# A helical minibinder against an Enterococcus transcobalamin-like domain

The surface covered by this binder was a patch of beta strands bordered by loops, offering a mix of aromatic rings, polar side chains and exposed backbone. It belonged to a transcobalamin-like C-terminal domain-containing protein from Enterococcus.

The target sequence: MKKIYWFSLVGCILLLMSGCTTVGSSKEENQQSKTEQTQQKQQTTTIIIQEDGKQLSSKTVSFKTGDNLLTVLKENFAIEEEQGFITSIDGHKQDKQKQKYWTFTIDGKSATKGAKEIVLKKNQQIVFDLAKI

The starting minibinder, 76 residues long: SEDEELRRFVRRMIELADEAPSLSQAEFTNLRRVLKNEPREFKRFVEENYSGEEPTAKELAELFRQFMAERARRQQ

This is the structural model for those sequences.
């Protein structure tokens, strides 16, 4: 009944203020060279890792059009999987005795396909949760 | 009793789901949720849609997909 509405986006205000600390007086050459290497638009989406509804980590990940979720997960997290069936994320393993399994939602909707079959879209919130089911 | 039969059914379906290599992770976890929250509805569906005594693991995967498709139609 009580829903934990975790709005970590309040930190975005602090990120805007942190951006001011990198006023273009520092290492402008390095930033420009990185921007030039990514002439193709890099898209981003947010992946949150939880256990029992408690956030363990959150990453904004980059991907290219057509990338699937499993591929991008493997590039950004320590993933163990068996034929697309995720068994561990960052050392947090499924536990059959405790009936704990990884599930995920995309923009709050439970997945109906495995991560290998999900084509990423920009500006989504993807939440993985290791919980009893 | 009917409750005993339901518990045996649920236990057996969980065992078959563990042996069903054609289930995706999403299908596996959704089937476990159905068995936990709606065991009587799923048992009735199996009885109505499967002519044998007990499905194989592969047949269970197919029955579950039919169950979810039927539910989607009812929600139109």
């Amino acid at each position: 009944m009580k829903k934990i509405y975790w709005f970590s986006l309040v930190g975005c205000i602090l990120l805007l203020m942190s951006g001011c600390t990198t006023v273009g007086s520092s290492k402008e050459e390095n930033q420009q060279s990185k921007t030039e290497q990514t002439q193709q638009k890099q898209q981003t989406t947010t992946i949150i890792i939880q256990e029992d509804g408690k956030q363990l980590s959150s990453k904004t990940v980059s991907f290219k059009t057509g990338d699937n979720l499993l591929t991008v997960l493997k590039e950004n997290f320590a993933i163990e999987e068996e034929q697309g069936f995720i068994t561990s994320i960052d050392g947090h393993k499924q536990d059959k005795q405790k009936q704990k399994y990884w599930t995920f939602t995309i923009d709050g909707k439970s997945a109906t396909k495995g991560a290998k079959e999900i084509v990423l879209k920009k500006n989504q919130q993807i939440v993985f949760d290791l919980a009893k089911i | 009793s009917e409750d005993e039969e339901l518990r045996r059914f649920v236990r057996r379906m969980i065992e078959l789901a563990d042996e069903a290599p054609s289930l995706s992770q999403a299908e596996f976890t959704n089937l476990r949720r159905v068995l936990k929250n709606e065991p009587r509805e799923f048992k009735r569906f199996v009885e109505e849609n499967y002519s044998g005594e007990e499905p194989t693991a592969k047949e269970l995967a197919e029955l579950f997909r039919q169950f979810m498709a039927e539910r989607a139609r009812r929600q139109q």

All structures and shifts in binding came from computation, with nothing measured at the bench. Each candidate was made from the best design so far, which we will call the reference, and compared with it. Mutations were always in the binder, and every residue numbered above 80 belongs to the target.

## The start of helix 2 and the loop before it

We begin with A to G at position 26, in the binder's second helix. The alanine had rested against T112 and K113, in a target loop. This candidate ranked better and became the reference.

The pose shifted, and the glycine formed a backbone-to-backbone hydrogen bond with K113. Binder D18 and R33 gained hydrogen bonds to Y101 and S110, respectively, and binder Q25 reached F104, while binder T29 lost touch with I133. Removing the methyl group probably let the two backbones approach more closely.

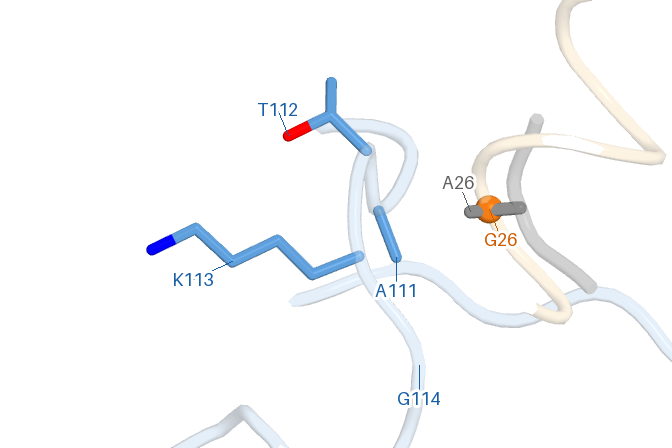
A to G at position 26, with the old side chain in gray, the new residue in orange, and target A111, T112, K113 and G114 in blue. Each close-up shows one of several predicted models, with close polar atoms joined by dashes; some don't hold up in repeat predictions, and the text doesn't count them.

Next came S to N at position 24, in the loop leading into that helix. The serine had only grazed F85, T112, K113, G114 and E117. The mutation was predicted to boost binding, and it was carried forward. Asparagine settled against K113 and G114, suggesting that its extra length bridged a gap that serine had left open.

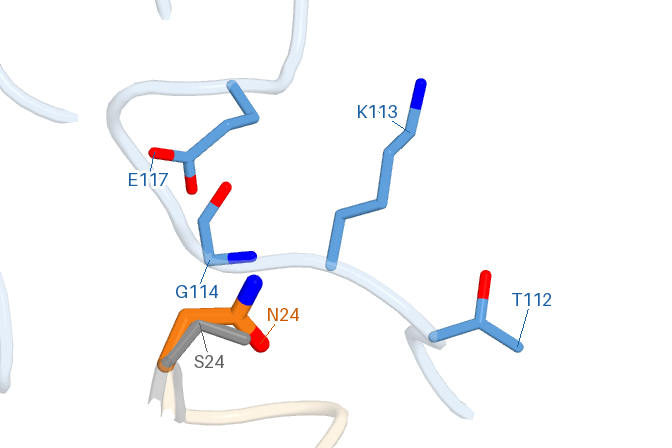
S to N at position 24, beside target T112, K113, G114 and E117.

Back in helix 2, a candidate carried F to M at position 28, where the ring had lain against F85, Y101 and I133. It ranked far worse and was set aside. No reliable pose emerged, so there were no new contacts to inspect. Methionine is hydrophobic too, but its flexible chain may have been a poor substitute for a flat ring beside the target's aromatics.

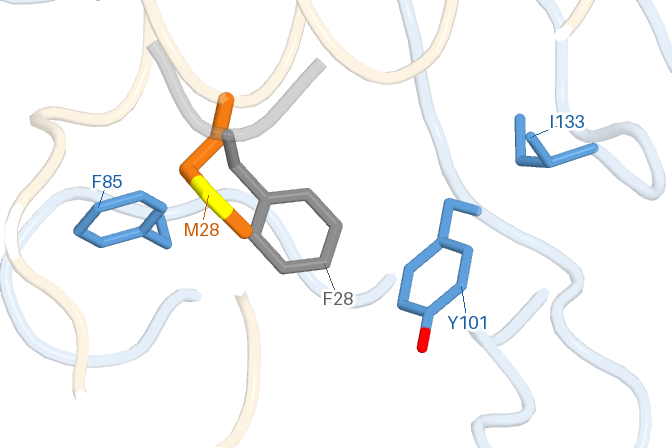
F to M at position 28, with target F85, Y101 and I133.

The mutation L to K at position 23 replaced a loop leucine that had just brushed F85. This candidate underperformed badly in silico and could not be placed on the target with confidence, so the reference stood. So faint a contact did not explain the result. One possibility is that the leucine supported the binder's own fold in a way that a charged side chain could not.

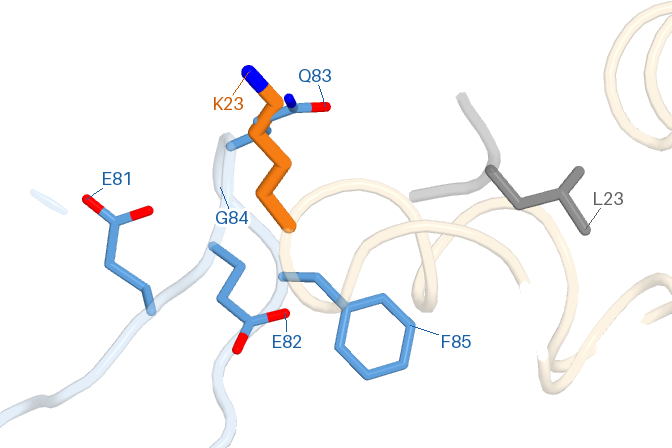
L to K at position 23, laid onto the reference pose near target E81, E82, Q83, G84 and F85.

## The face of helix 2

Two mutations then came together: F to R at position 28 and R to K at position 33. The phenylalanine had contacted F85, Y101 and I133, whereas the arginine by now only skimmed S110. The pair was predicted to be very harmful and was dropped, with no trustworthy pose to examine. A charge in a hydrophobic patch seemed the likelier cause, given the methionine result, although neither mutation was tested alone.

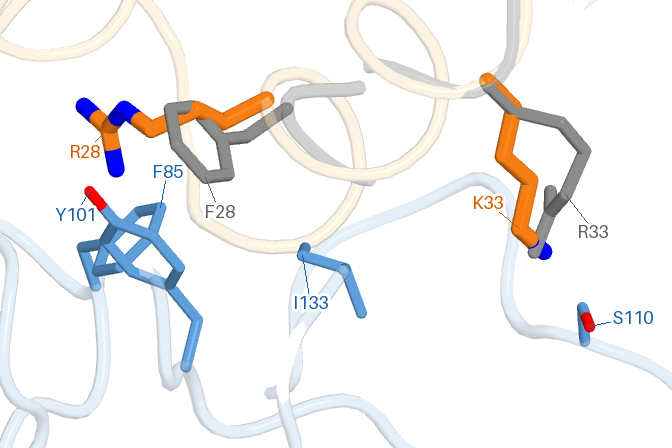
F to R at position 28 and R to K at position 33, laid onto the reference pose with target F85, Y101, S110 and I133.

Another pair combined N to S at position 24 with Q to T at position 25. The asparagine had leaned on K113 and G114. The glutamine had nestled among F85, I86 and F104 while hydrogen bonding to the backbone of I86 and W102. The candidate ranked far worse, leaving the reference unchanged, and its placement was uncertain. Threonine was probably too short to reach those backbone groups, but the return to serine also undid an earlier gain, so the blame could not be divided.

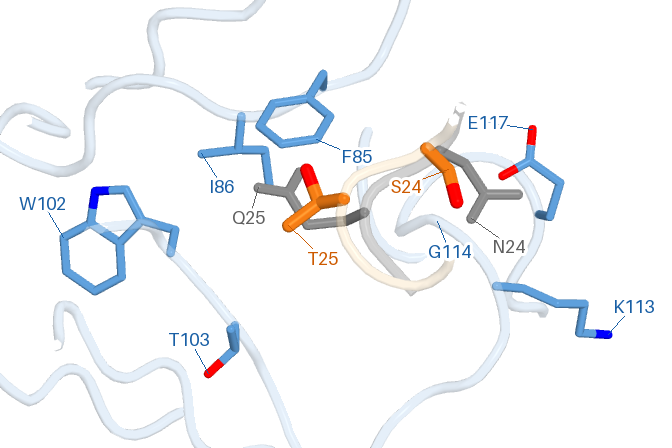
N to S at position 24 and Q to T at position 25, laid onto the reference pose near target F85, I86, W102, K113 and G114.

Then came Q to V at position 25 by itself, replacing the same glutamine with its hydrogen bonds to I86 and W102. This was predicted to diminish binding sharply, and glutamine stayed. Again there was no dependable pose. Valine, like threonine, is short and branched near the backbone, and both results fitted a site that needed a long side chain ending in an amide, able to donate and accept hydrogen bonds.

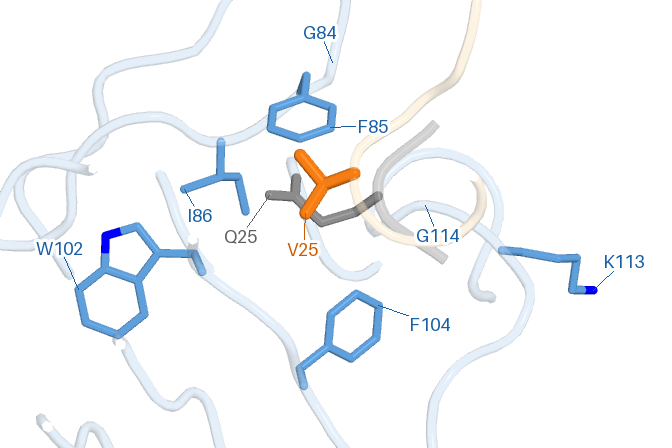
Q to V at position 25, laid onto the reference pose near target F85, I86, W102 and F104.

## Helix 3 and the borders of the interface

In helix 3, E to R at position 48 reversed the charge of a residue that had made no lasting contact with the target. The mutation was predicted to be harmless, ranking about level with the reference, and it was not adopted. Arginine found no steady partner either, although binder D18 lost a backbone hydrogen bond with K96. Position 48 presumably lay too far from the target for its charge to matter much.

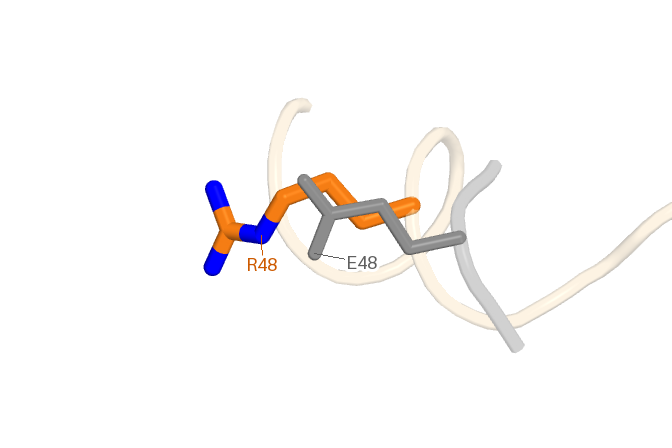
E to R at position 48, with no target residue near enough to be drawn.

The following candidate joined P to K at position 21 with R to A at position 33. The loop proline had made only glancing contact with Q83, as had the helix 2 arginine with S110. It outperformed the reference in silico, and both mutations were carried forward.

The lysine lay against F85, while the alanine had no steady contact. Helix 1 also engaged more broadly, with binder R11 meeting Q99 and binder I14 meeting Y101 and I133. In exchange, binder D18 lost hydrogen bonds with K96 and Y101, and binder F28 left I133. Lysine's long hydrocarbon stem may have suited the F85 ring, and removing proline may have relaxed the loop, but this candidate alone could not assign credit to either mutation.

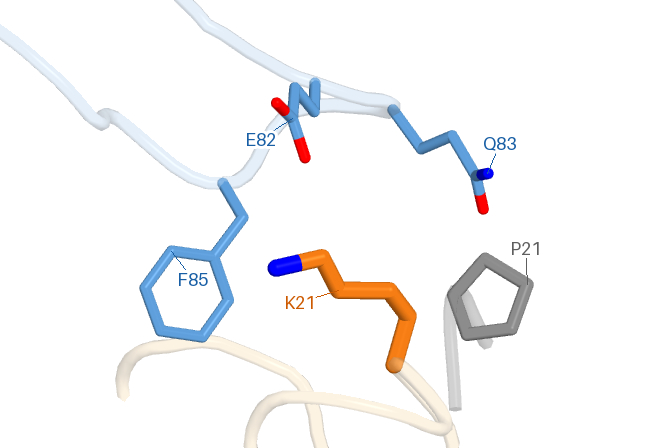
P to K at position 21, near target E82, Q83 and F85.

Along helix 2, T to I at position 29 was paired with L to I at position 35. The threonine had sat against T103 and hydrogen bonded to the backbone of F104, and the leucine had scarcely reached I133. Together the mutations ranked far worse, and neither was kept.

Binder I29 touched T103 and I133, while I35 had no stable contact. Binder R32 gained interactions with Q99 and I133, but the recently formed contacts of binder R11 and I14 disappeared. Losing the threonine hydroxyl may have left target backbone without a partner, though the change at position 35 could also have disturbed the binder's helices.

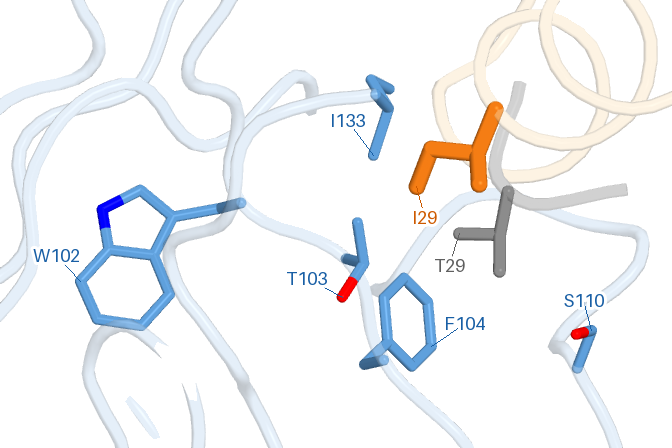
T to I at position 29, with target W102, T103, F104, S110 and I133.

## The connecting loop and its flanking helices

With K to P at position 21, proline returned in place of the lysine that had lain along F85. The candidate underperformed by a wide margin in silico, gave no convincing pose, and was discarded. Because it retained alanine at position 33, it indicated that the alanine alone had not supplied the earlier gain. The lysine's contact, its more flexible backbone, or both seemed to be needed.

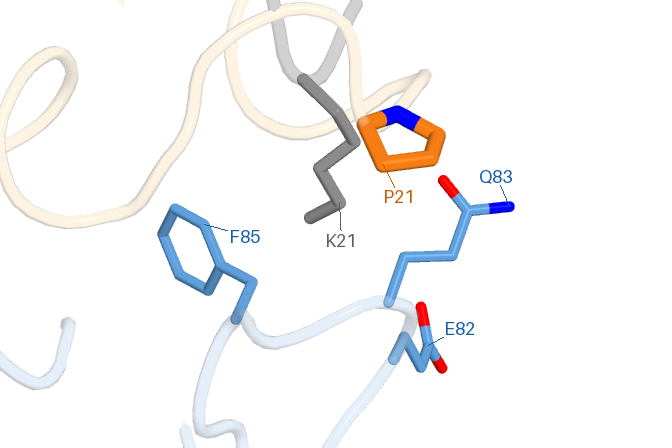
K to P at position 21, near target E82, Q83 and F85.

Nearby, N to Q at position 24 lengthened a side chain by one methylene group. In this reference, the asparagine had touched K113 and G114 and hydrogen bonded to the backbone of T112. The mutation was predicted to diminish binding greatly, so asparagine remained. No pose could be trusted, but with both the smaller serine and the longer glutamine ranking below asparagine, the target loop appeared to favor an amide at one particular reach.

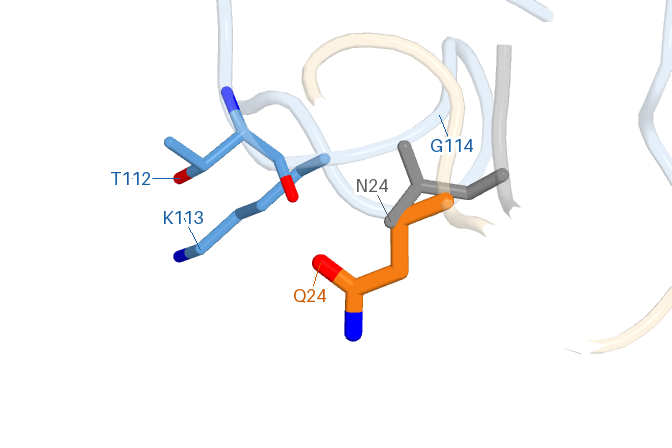
N to Q at position 24, laid onto the reference pose beside target T112, K113 and G114.

In helix 1, R to G at position 11 removed a side chain that had rested on Q99 and hydrogen bonded to the backbone of Q97. This ranked far worse and was not retained. Glycine made no persistent contact. Binder I14 lost I133, binder D18 traded its packing against Y101 for K96, and binder N24 lost its bond to T112. Beyond removing an anchor, glycine may have loosened the helix itself.

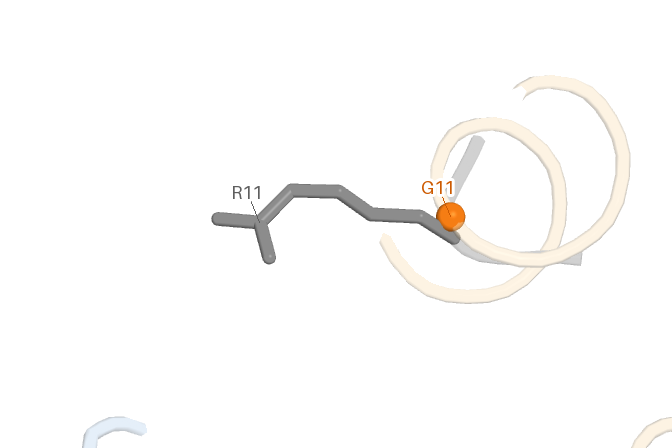
R to G at position 11, with the old binder laid onto the new pose and no target residue close enough to be drawn.

Another candidate carried F to V at position 28 and R to W at position 32. The phenylalanine had pressed against F85, Y101 and T103, and the arginine had touched T103 and hydrogen bonded to the backbone of A131. The combination was predicted to be severely harmful, and the reference held. Without a reliable pose the cause stayed open: valine may have underfilled the aromatic patch, tryptophan may have crowded its neighbors, or both.

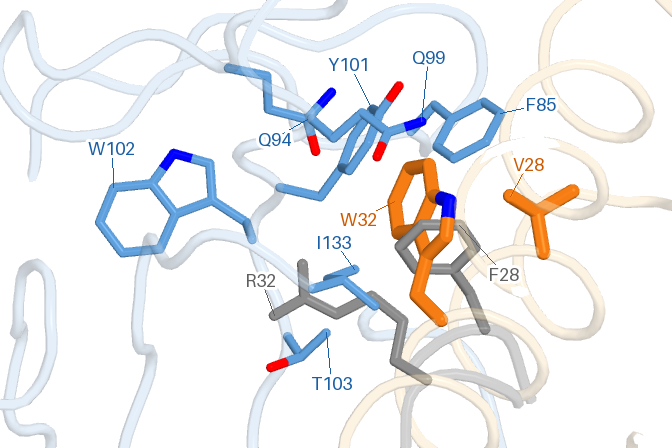
F to V at position 28 and R to W at position 32, with target F85, Q99, Y101, T103 and I133.

The mutation G to A at position 26 put a methyl group back where glycine had shared a backbone hydrogen bond with K113. It ranked worse, and glycine was kept. Alanine touched F104, A111, T112 and K113, and binder I14 reached Q99, but the backbone bond was gone and binder N24 no longer lay against K113. As in the first comparison at this position, close backbone approach seemed to be worth more than added packing.

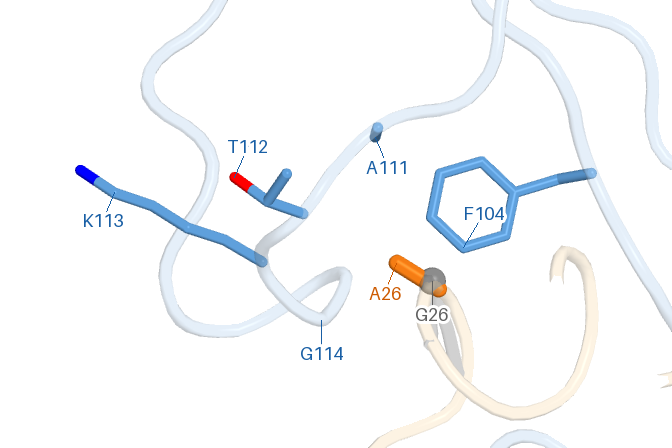
G to A at position 26, with target F104, A111, T112, K113 and G114.

Returning to helix 1, R to K at position 11 replaced the arginine that had engaged Q99 and the backbone of Q97. The candidate performed about the same in silico, and the reference kept its arginine. Lysine preserved the Q99 contact without the hydrogen bond. Set beside the glycine result, this suggested that a long, positively charged, helix-friendly side chain mattered more than that particular bond.

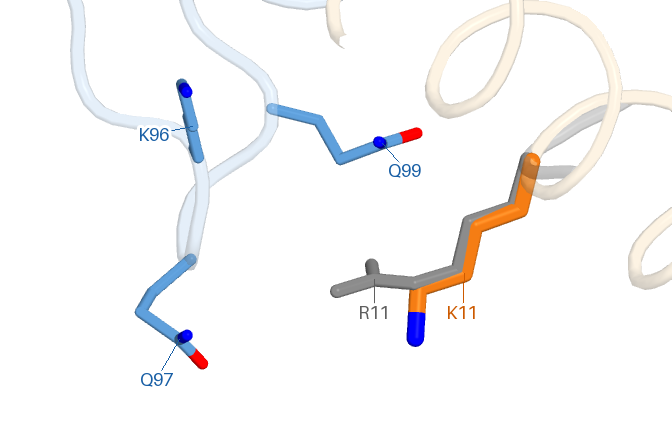
R to K at position 11, near target K96, Q97 and Q99.

Those mutations were then combined, R to K at position 11 with G to A at position 26, replacing both the arginine at Q97 and Q99 and the glycine bonded to K113. The pair ranked far worse and was rejected. Lysine again met Q99, alanine again met F104, A111, T112 and K113, and binder R32 picked up I133. This time, however, binder N24 lost its hydrogen bond to T112 as well as its contact with K113. A substitution tolerated alone may have become costly once the hold on that target loop was weakened.

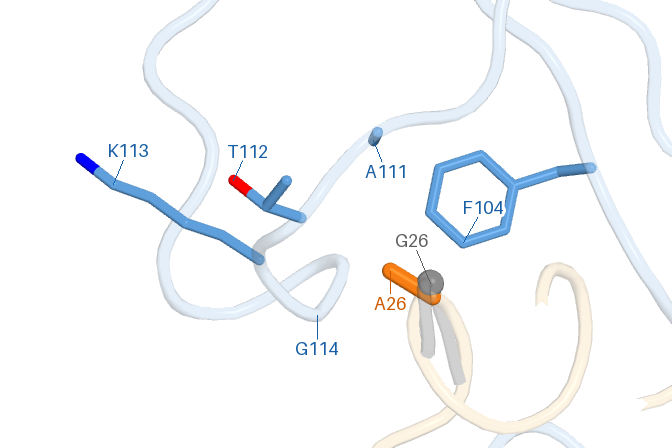
G to A at position 26 in the paired candidate, with target F104, A111, T112, K113 and G114.

## The interface as a whole

The best design overall was the candidate that introduced K21 and A33 while inheriting N24 and G26. It ranked far better than the start, and its interface was predicted with confidence.

Its sequence: SEDEELRRFVRRMIELADEAKSLNQGEFTNLRAVLKNEPREFKRFVEENYSGEEPTAKELAELFRQFMAERARRQQ

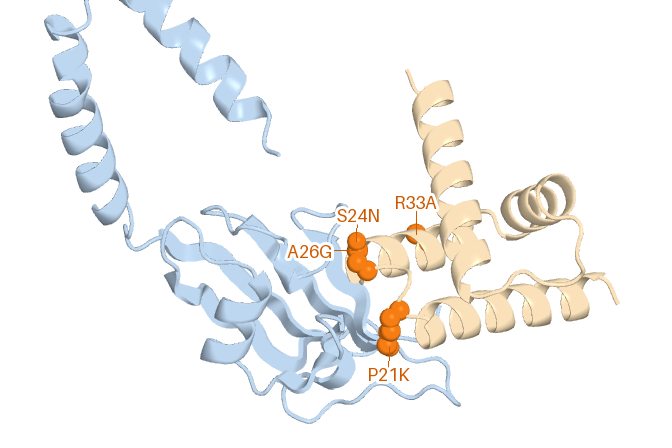
The whole final complex, with the target in pale blue, the binder in pale orange, and side chains that differ from the start as orange spheres.

So what did this target want from a binder? At the center, the predictions favored glutamine at position 25, reaching the backbone of I86 and W102, and phenylalanine at position 28, against F85, Y101 and T103. Along the target loop from T112 to G114, they favored asparagine at position 24 and glycine at position 26. Toward the edges, they preferred lysine to proline at position 21 and a long side chain, arginine or lysine, at position 11.

Binder T29 and R32 added hydrogen bonds to target backbone, though each was changed only alongside another residue. Binder V10, I14 and K36 gathered around I133, D18 formed a salt bridge with K96, and N30 bonded to S110 and A111, but none of these positions was varied.

The predictions argued against short branched residues at position 25, loss of the ring at 28, extra bulk at 24 or 26, glycine at 11, and lysine in place of leucine at 23. Above all, they favored a binder that covered the target's aromatic patch while meeting its exposed backbone with polar groups of just the right reach.